The starting design is a 122-residue nanobody modelled against KorC, a bacterial transcriptional repressor. Every structure and binding effect described here is predicted by computation, and none has been measured.

Target sequence: MTNDANIRLECLKPAERWAQPSGEEVREVLRLAGLTGGKAAKVLGLGPKGDRTIRRWVGEDTPIPYAAWALLCDYAGLGLIWKEV

Starting nanobody sequence: QVQLAESGGGLVQAGGSLRLSCAASGRTFINLEQGWFRQAPGKERDFVAGINIIRGKTYYADSVKGRFTITRDNYKNTLYLQMDSLKPEDTAVYYCKGIYVGHYSDSAFDVWGQGTLVTVSS

In silico complex, binder last:
Amino acid sequence: MTNDANIRLECLKPAERWAQPSGEEVREVLRLAGLTGGKAAKVLGLGPKGDRTIRRWVGEDTPIPYAAWALLCDYAGLGLIWKEV
Amino acid sequence: QVQLAESGGGLVQAGGSLRLSCAASGRTFINLEQGWFRQAPGKERDFVAGINIIRGKTYYADSVKGRFTITRDNYKNTLYLQMDSLKPEDTAVYYCKGIYVGHYSDSAFDVWGQGTLVTVSS
């Protein structure tokens, strides 16, 4: 483990152990997922204002909810962070 | 468990190209890294190329730089190795490797595929 990770491992944990991602980490998971803000809003079902919601998460105006983050991690190929094994 | 399956190996003439694929199943574990290794007859398994996913970095062995390109389709959980300008010394069994961590463990573990044979004839 190193401090140069673009996404901290503690952001990839089940909900009870989860650290809130930074806006930069949200930007990175979107990049890995290949999703623009508009496409991310669509796949997350955020409705007509969804791209604004994505921008507010990246800008840290509002914290990204765990479920949204977890779905983005799946799109990014990082694993199913909520699904205990 | 995670299982890795390679495909795309075969016989190709020197100067030719092949594209290897590695499909991952069992996506519940957290995937930190993926890469390609190869083992020529009578030799040890050598690193070829790798992706560190959470650091966003790719790595290549000196012997393949400029000729091989590693990519990953993240949503499909499929790793690729595009091999161009193949030489007879590239002949080997190519293995896919992944590095994973469990949700409640800080210890990483390795998963290896079964290998796919690449033969480059002169």

Residues are numbered sequentially along each chain, without an antibody numbering scheme. All mutations are in the binder, and each trial modifies the best design so far, called the parent.

The binder's CDR1 lies along the target's C-terminal region, where Arg27 forms a salt bridge with target Asp74 and Thr28, Phe29 and Ile30 provide packing. CDR2 meets the N-terminal loop, with Ile54 pairing its backbone with target Asn6 and Ile7. In CDR3, His103 and Tyr104 sit between target Pro14 and the C-terminal tail, and Asp106 pairs with target Lys13. Framework residues Arg72, Asn74 and Tyr75 extend the interface.

## Trial 1: CDR1 and CDR3

The binder bearing I30L/L32I/Y104T/D106E is predicted to stick to the target far less well than the parent. It has no reliable pose, so explanations must be inferred from the parent. There, Ile30 packs against target Leu12, Gly79 and Ile81, and Tyr104 hydrogen-bonds to target Glu16 and Glu84. Threonine probably cannot match the tyrosine's reach, while glutamate at 106 moves the charge facing target Lys13.

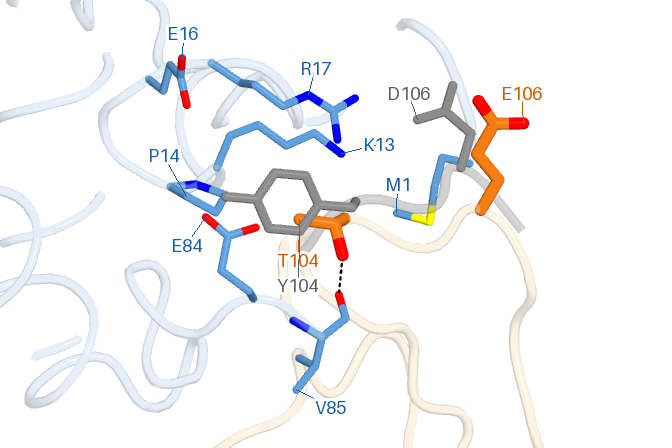
Y104T and D106E near target Lys13, Pro14, Glu16 and Glu84, with old side chains gray, new ones orange and target residues blue. Throughout, dashed lines are the polar contacts of just the one model drawn; a bond that most other predictions lack is treated as absent in the text.

## Trial 2: CDR2 and CDR3

Variant R55S/H103Y/Y104A is predicted to lower affinity sharply. Its placement is uncertain. Serine cannot reproduce the salt bridge from Arg55 to target Asp4, and alanine removes the ring that rests on target Pro14. His103 hydrogen-bonds to the backbone of target Leu80 and Lys83, a setting that a longer tyrosine may not fit.

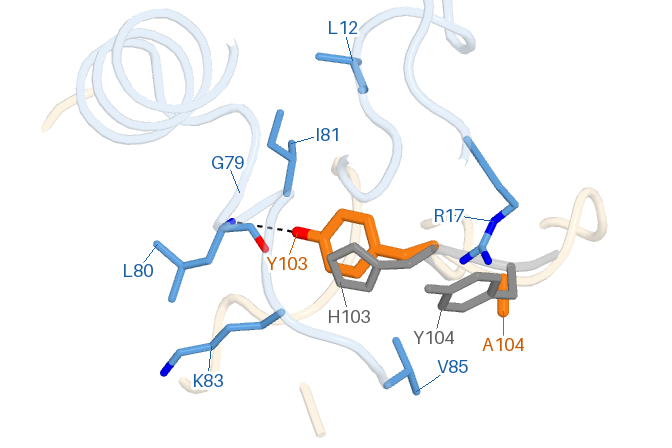
H103Y and Y104A with target Arg17, Leu80, Ile81 and Lys83.

## Trial 3: CDR1 and position 102

Against the parent, R27K/T28N/N31I/G102R is predicted to leave a much poorer binder. No dependable complex emerges. Lysine keeps the charge that Arg27 offers target Asp74 but lacks its broad guanidinium group, and asparagine loses the methyl that Thr28 can pack near target Lys83 and Val85. Added bulk at 31 and 102 could also contribute.

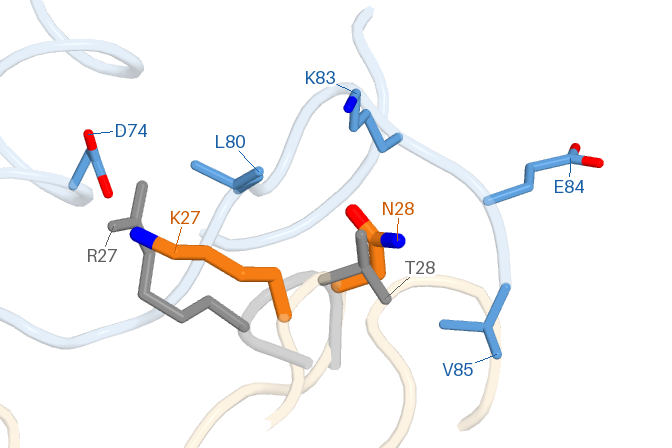
T28N and R27K with target Asp74, Lys83 and Val85.

## Trial 4: All three loops

The N31A/R55Y/V101I/Y104R variant performs far worse than the parent in prediction. The model cannot place it with confidence. Asn31 binds target Leu78 through its backbone, and Val101 only grazes target Leu9. The likelier costs are the loss of the charge facing target Asp4 and of the aromatic ring at 104.

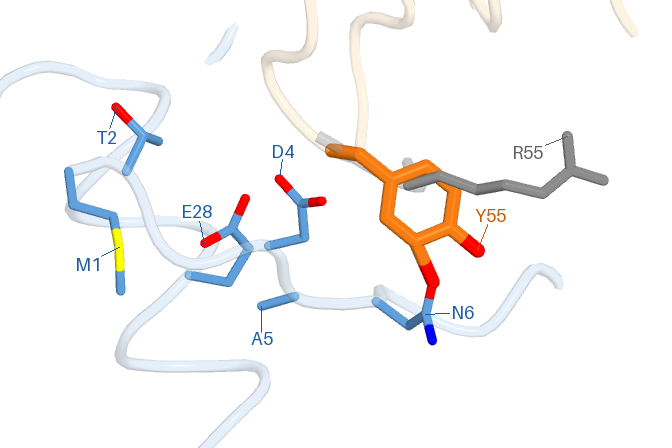
R55Y with target Thr2, Asp4, Ala5 and Asn6.

## Trial 5: Positions 57, 104 and 106

Variant K57T/Y104F/D106S behaves in the model as a severely compromised binder. Its pose is unresolved. Lys57 has no lasting contact in the parent, which points toward CDR3. Phenylalanine lacks the hydroxyl that Tyr104 can offer the target's glutamates, and serine cannot form a salt bridge with target Lys13.

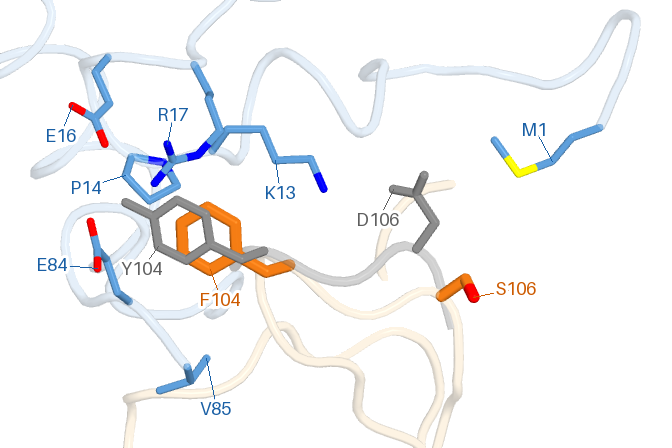
Y104F and D106S with target Lys13, Glu16, Arg17 and Glu84.

## Trial 6: Positions 30, 103 and 106

The binder bearing I30V/H103W/D106L is expected to hold the target far more weakly than the parent. It finds no convincing pose. Valine shortens the side chain against target Leu12, tryptophan may crowd the histidine's site beside target Ile81, and leucine removes the charge opposite target Lys13.

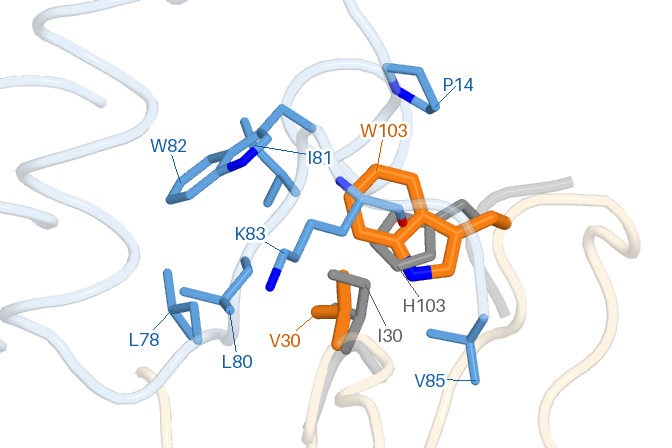
H103W and I30V with target Pro14, Leu80, Ile81 and Lys83.

## Trial 7: Positions 32, 54 and 102

Variant L32P/I54L/G102N is predicted to enhance affinity. It becomes the parent. Leu54 keeps the backbone pairing with target Asn6 and Ile7, but where isoleucine packed on target Ala5, leucine packs on Ile7, Leu9 and Leu12. Branching farther from the backbone may let it reach this hydrophobic patch.

Pro32 has no stable contact, and Asn102 only brushes target Val85, against which His103 and Tyr104 now also pack. Asn31 loses its backbone bond to target Leu78. Leu54 offers the clearest explanation for the gain, although the trial does not isolate it.

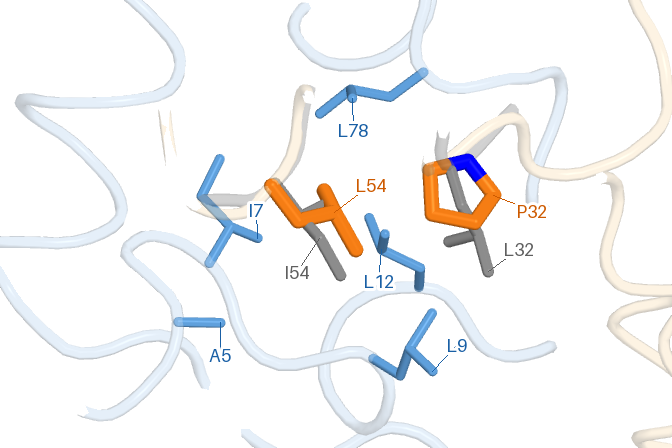
I54L and L32P with target Ala5, Ile7, Leu9 and Leu12.

## Trial 8: Positions 28, 55 and 56

Against the parent, T28F/R55I/G56S is predicted to give a far weaker binder. Ser56 gains hydrogen bonds to target Asn6, Glu28 and Arg31, and Phe28 packs on target Leu80. However, the backbone bonds from position 28 to target Leu80 and from 55 to target Asn6 disappear. Leu54 also loses its bond to target Ile7 and its packing on Leu9. The new side-chain contacts apparently do not repay the disturbed backbone pairing.

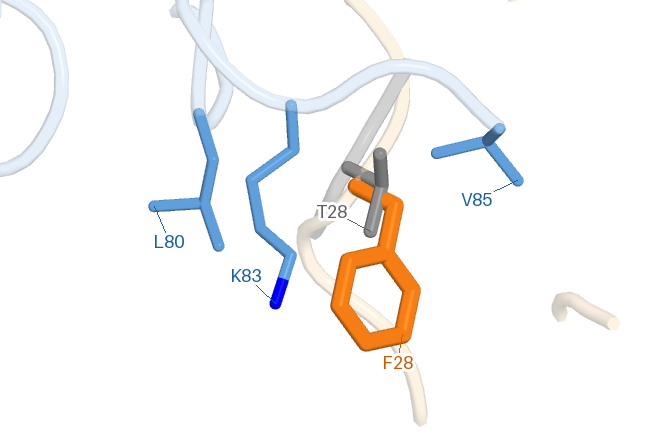
T28F with target Leu80, Lys83 and Val85.

## Trial 9: Positions 29, 30, 56 and 104

The F29Q/I30V/G56A/Y104R variant is computed to perform far below the parent. Gln29 and Val30 still pack on target Val85 and Leu12, respectively, and Ala56 makes only glancing contacts. Arg104 forms a salt bridge with target Glu84 but gives up the tyrosine's packing on Pro14 and Val85. Binder residues 27 and 28 also lose their backbone bonds to target Leu80, suggesting a loosened CDR1.

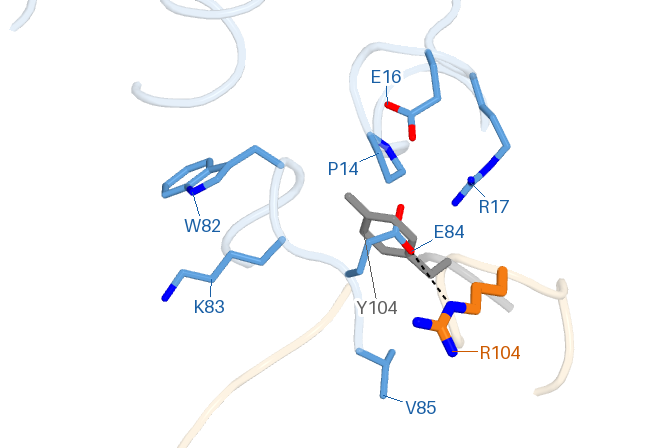
Y104R with target Pro14, Arg17, Glu84 and Val85.

## Trial 10: Positions 54, 55 and 104

Variant L54A/R55K/Y104W is modelled as a heavily impaired binder. Trp104 retains the tyrosine's contacts and adds packing and a hydrogen bond at target Lys83. Lys55 keeps the backbone bond to target Asn6 but leaves Ala5. Ala54 loses both the hydrophobic packing and the backbone pairing of leucine, plausibly outweighing anything the larger ring supplies.

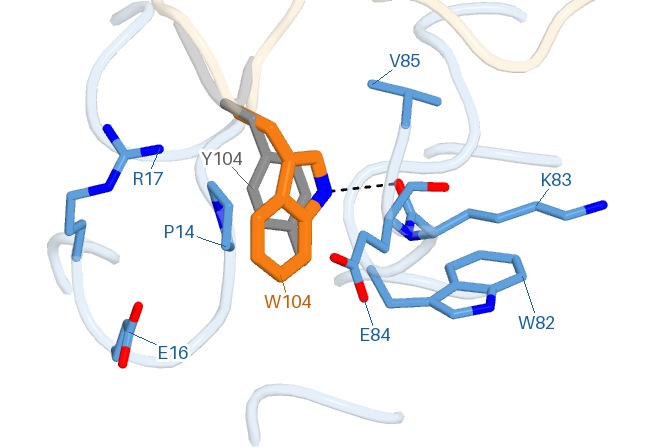
Y104W with target Pro14, Lys83, Glu84 and Val85.

## Trial 11: Positions 30, 54 and 103

The binder bearing I30M/L54G/H103P is predicted to bind far less tightly than the parent. No trustworthy pose is obtained. Glycine leaves nothing to cover target Ile7, Leu9 and Leu12, and methionine changes the shape of the neighbouring contact with Leu12. Proline cannot donate the hydrogen bonds that His103 directs to the target's backbone.

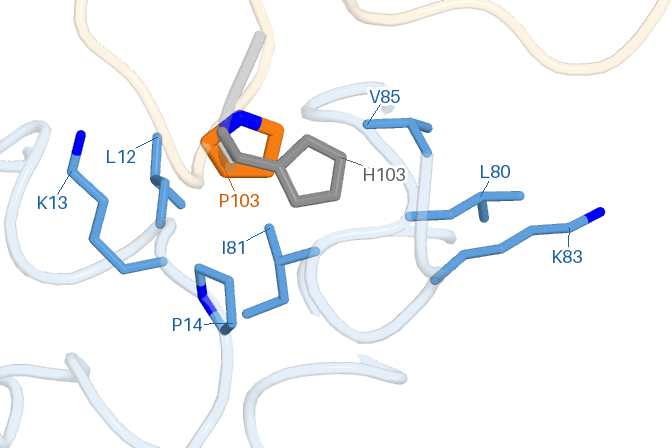
H103P, laid onto the parent's pose, with target Pro14, Leu80, Ile81 and Lys83.

## Trial 12: Position 34 and CDR3

Variant Q34M/S105T/S107E/A108V is computed to raise affinity. All these mutations are carried into the new parent. None of the positions holds a steady contact with the target before or after, and Tyr104 loses its backbone bond to target Arg17. The contacts therefore do not explain the gain. Better internal support for the loops is one possibility.

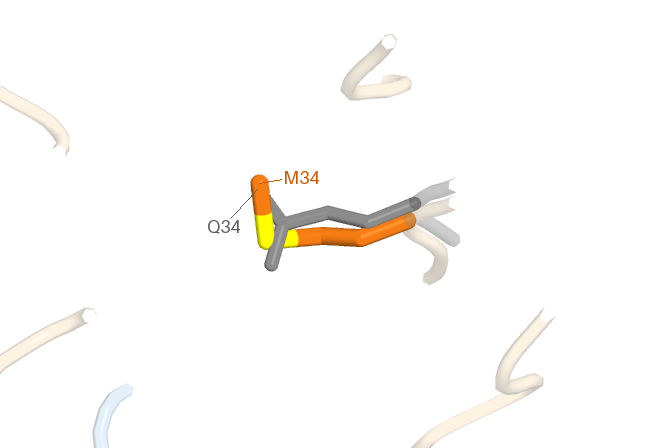
Q34M, with no target residue close enough to be drawn.

## Trial 13: Within CDR3

Against the parent, I99V/V101A/H103P/E107S is predicted to leave a much weaker binder. Positions 99, 101 and 107 have little or no direct contact. Pro103 still packs on target Ile81, but loses the packing on Pro14 and the hydrogen bonds to the backbone of Leu80, Ile81 and Lys83. Tyr104 regains its bond to target Arg17 while slipping off Val85. The lost histidine bonds are a likely cause, though the other mutations may alter the loop's shape.

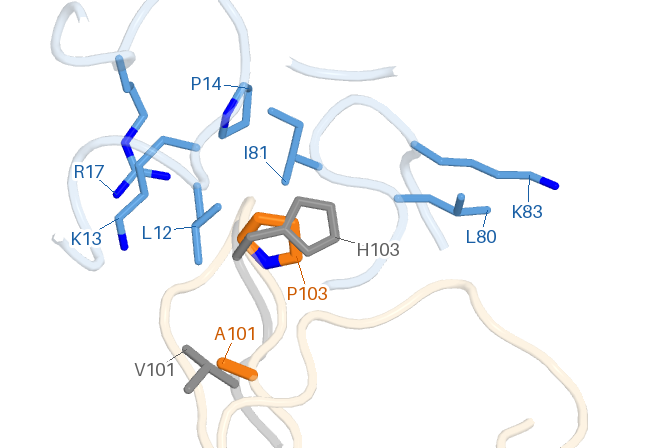
H103P and V101A with target Pro14, Leu80, Ile81 and Lys83.

## Trial 14: Positions 27, 29 and 106

The R27S/F29L/D106S variant fares far worse than the parent in the model. Leu29 preserves the packing on target Val85. Ser27, however, loses the salt bridge to target Asp74 and the backbone bond to Leu80. Ser106 offers only a hydrogen bond to target Lys13, where aspartate had paired with both Lys13 and Arg17. The result suggests that small polar groups are poor substitutes for these charges.

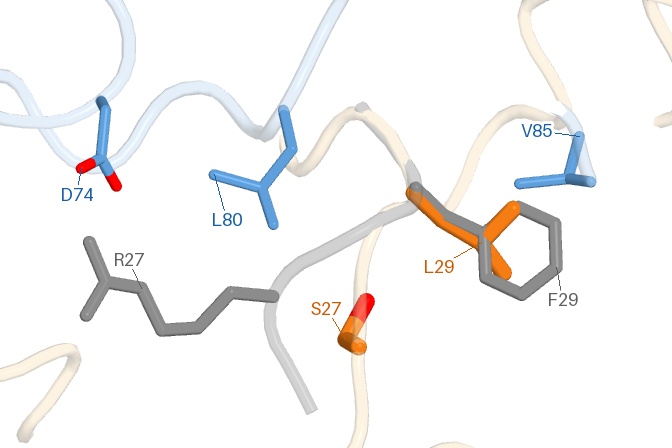
F29L and R27S with target Asp74, Leu80 and Val85.

## Trial 15: Positions 27, 31, 104 and 106

Variant R27Y/N31I/Y104V/D106W is expected to behave as a greatly weakened binder. Its position on the target is undetermined. The rings at 27 and 106 add surface but cannot replace the charges facing target Asp74, Lys13 and Arg17. Valine at 104 is probably too short to span target Pro14 and Val85.

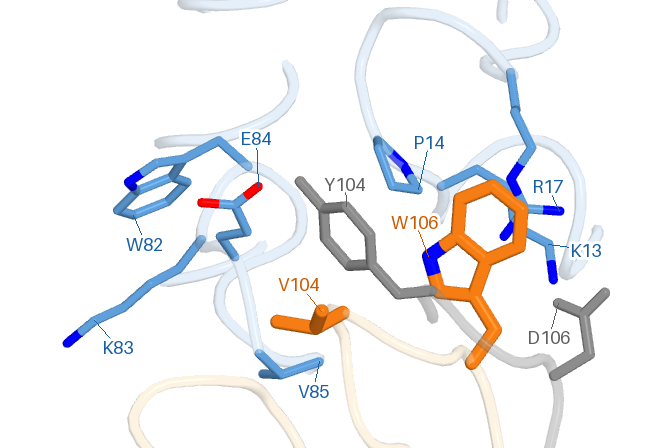
D106W and Y104V, laid onto the parent's pose, with target Lys13, Pro14, Arg17 and Val85.

## Trial 16: Positions 27, 103, 104 and 106

The binder bearing R27M/H103Y/Y104L/D106E is predicted to stick far less well than the parent. The complex cannot be modelled reliably. Each mutation preserves something, whether length, aromaticity, hydrophobicity or charge. Yet methionine cannot pair with target Asp74, and the CDR3 changes reshape the side chains around target Lys13 and Pro14, where exact geometry may matter.

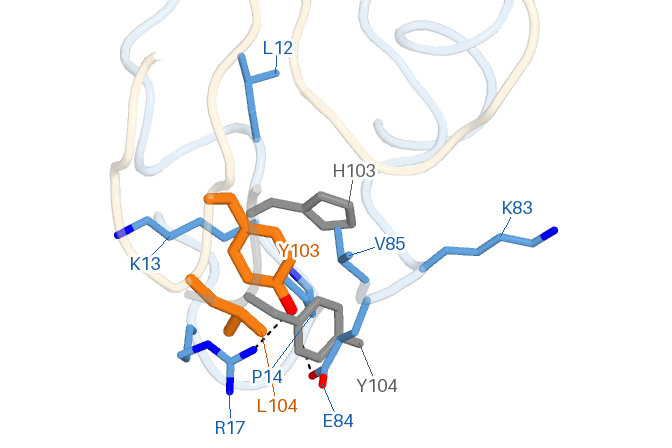
H103Y and Y104L with target Lys13, Pro14, Lys83 and Glu84.

## Trial 17: Positions 28, 54 and 103

Variant T28M/L54M/H103V is predicted to reduce affinity greatly. It lacks a credible pose. Valine has no side-chain donor for the target backbone that His103 engages. Flexible methionines may also fit less snugly than Thr28 against target Lys83 and Val85, or Leu54 against the N-terminal hydrophobic patch.

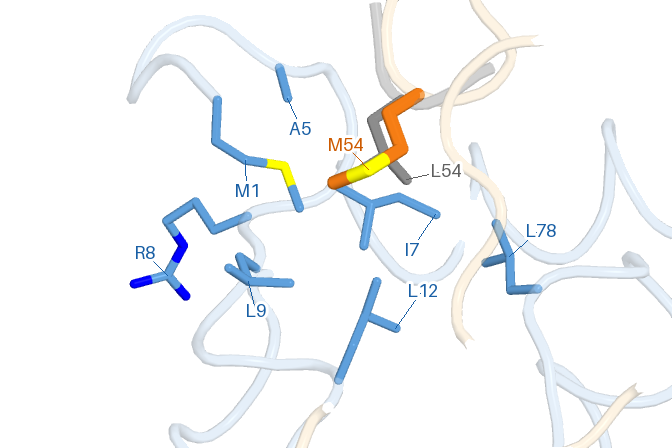
L54M with target Ile7, Leu9 and Leu12.

## Trial 18: Positions 29, 55 and 56

Against the parent, F29Y/R55K/G56L is predicted to produce a far poorer binder. Tyr29 and Lys55 keep their packing on target Val85 and Asp4, respectively, and Leu56 reaches target Leu32. Nevertheless, the backbone bonds from position 55 to target Asn6 and from Leu54 to target Ile7 are lost. As in trial 8, replacing Gly56 together with Arg55 may distort this turn.

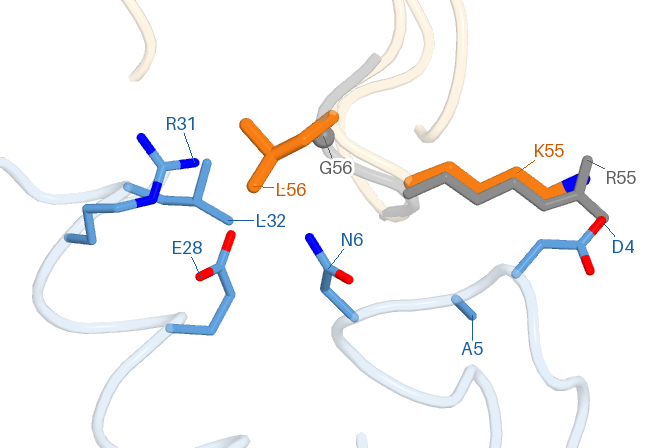
R55K and G56L with target Asp4, Asn6, Arg31 and Leu32.

## The resulting design

The best design comes from trial 12 and carries L32P/Q34M/I54L/G102N/S105T/S107E/A108V. It is predicted to bind far better than the starting design, with a confidently modelled interface.

Final sequence: QVQLAESGGGLVQAGGSLRLSCAASGRTFINPEMGWFRQAPGKERDFVAGINILRGKTYYADSVKGRFTITRDNYKNTLYLQMDSLKPEDTAVYYCKGIYVNHYTDEVFDVWGQGTLVTVSS

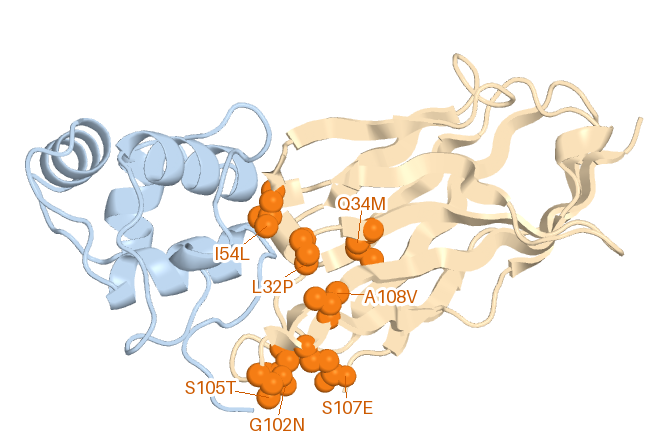
The final complex, with the target pale blue, the binder pale orange and side chains that differ from the start as orange spheres.

Because mutations came in groups, preferences at single positions remain inferences. The predictions favor a binder that pairs its backbone with both ends of the target: residues 54 and 55 with target Asn6 and Ile7, and residues 27 and 28 with target Leu80. They favor leucine at 54 against target Ile7, Leu9 and Leu12, with Ile30 packing nearby and Thr28 and Phe29 on target Val85. In CDR3, they favor histidine at 103 to bond with the backbone of the target's tail, and tyrosine at 104 across target Pro14, Glu84 and Val85. The preferred charges are Arg27 opposite target Asp74 and Asp106 opposite target Lys13 and Arg17.

The changes to avoid, on these predictions, are shrinking residue 54, replacing His103 or Tyr104, neutralizing either charge, and altering the Arg55–Gly56 turn. New side-chain contacts appear to be a poor trade when they cost backbone pairing, whereas positions just outside the interface may offer room for improvement.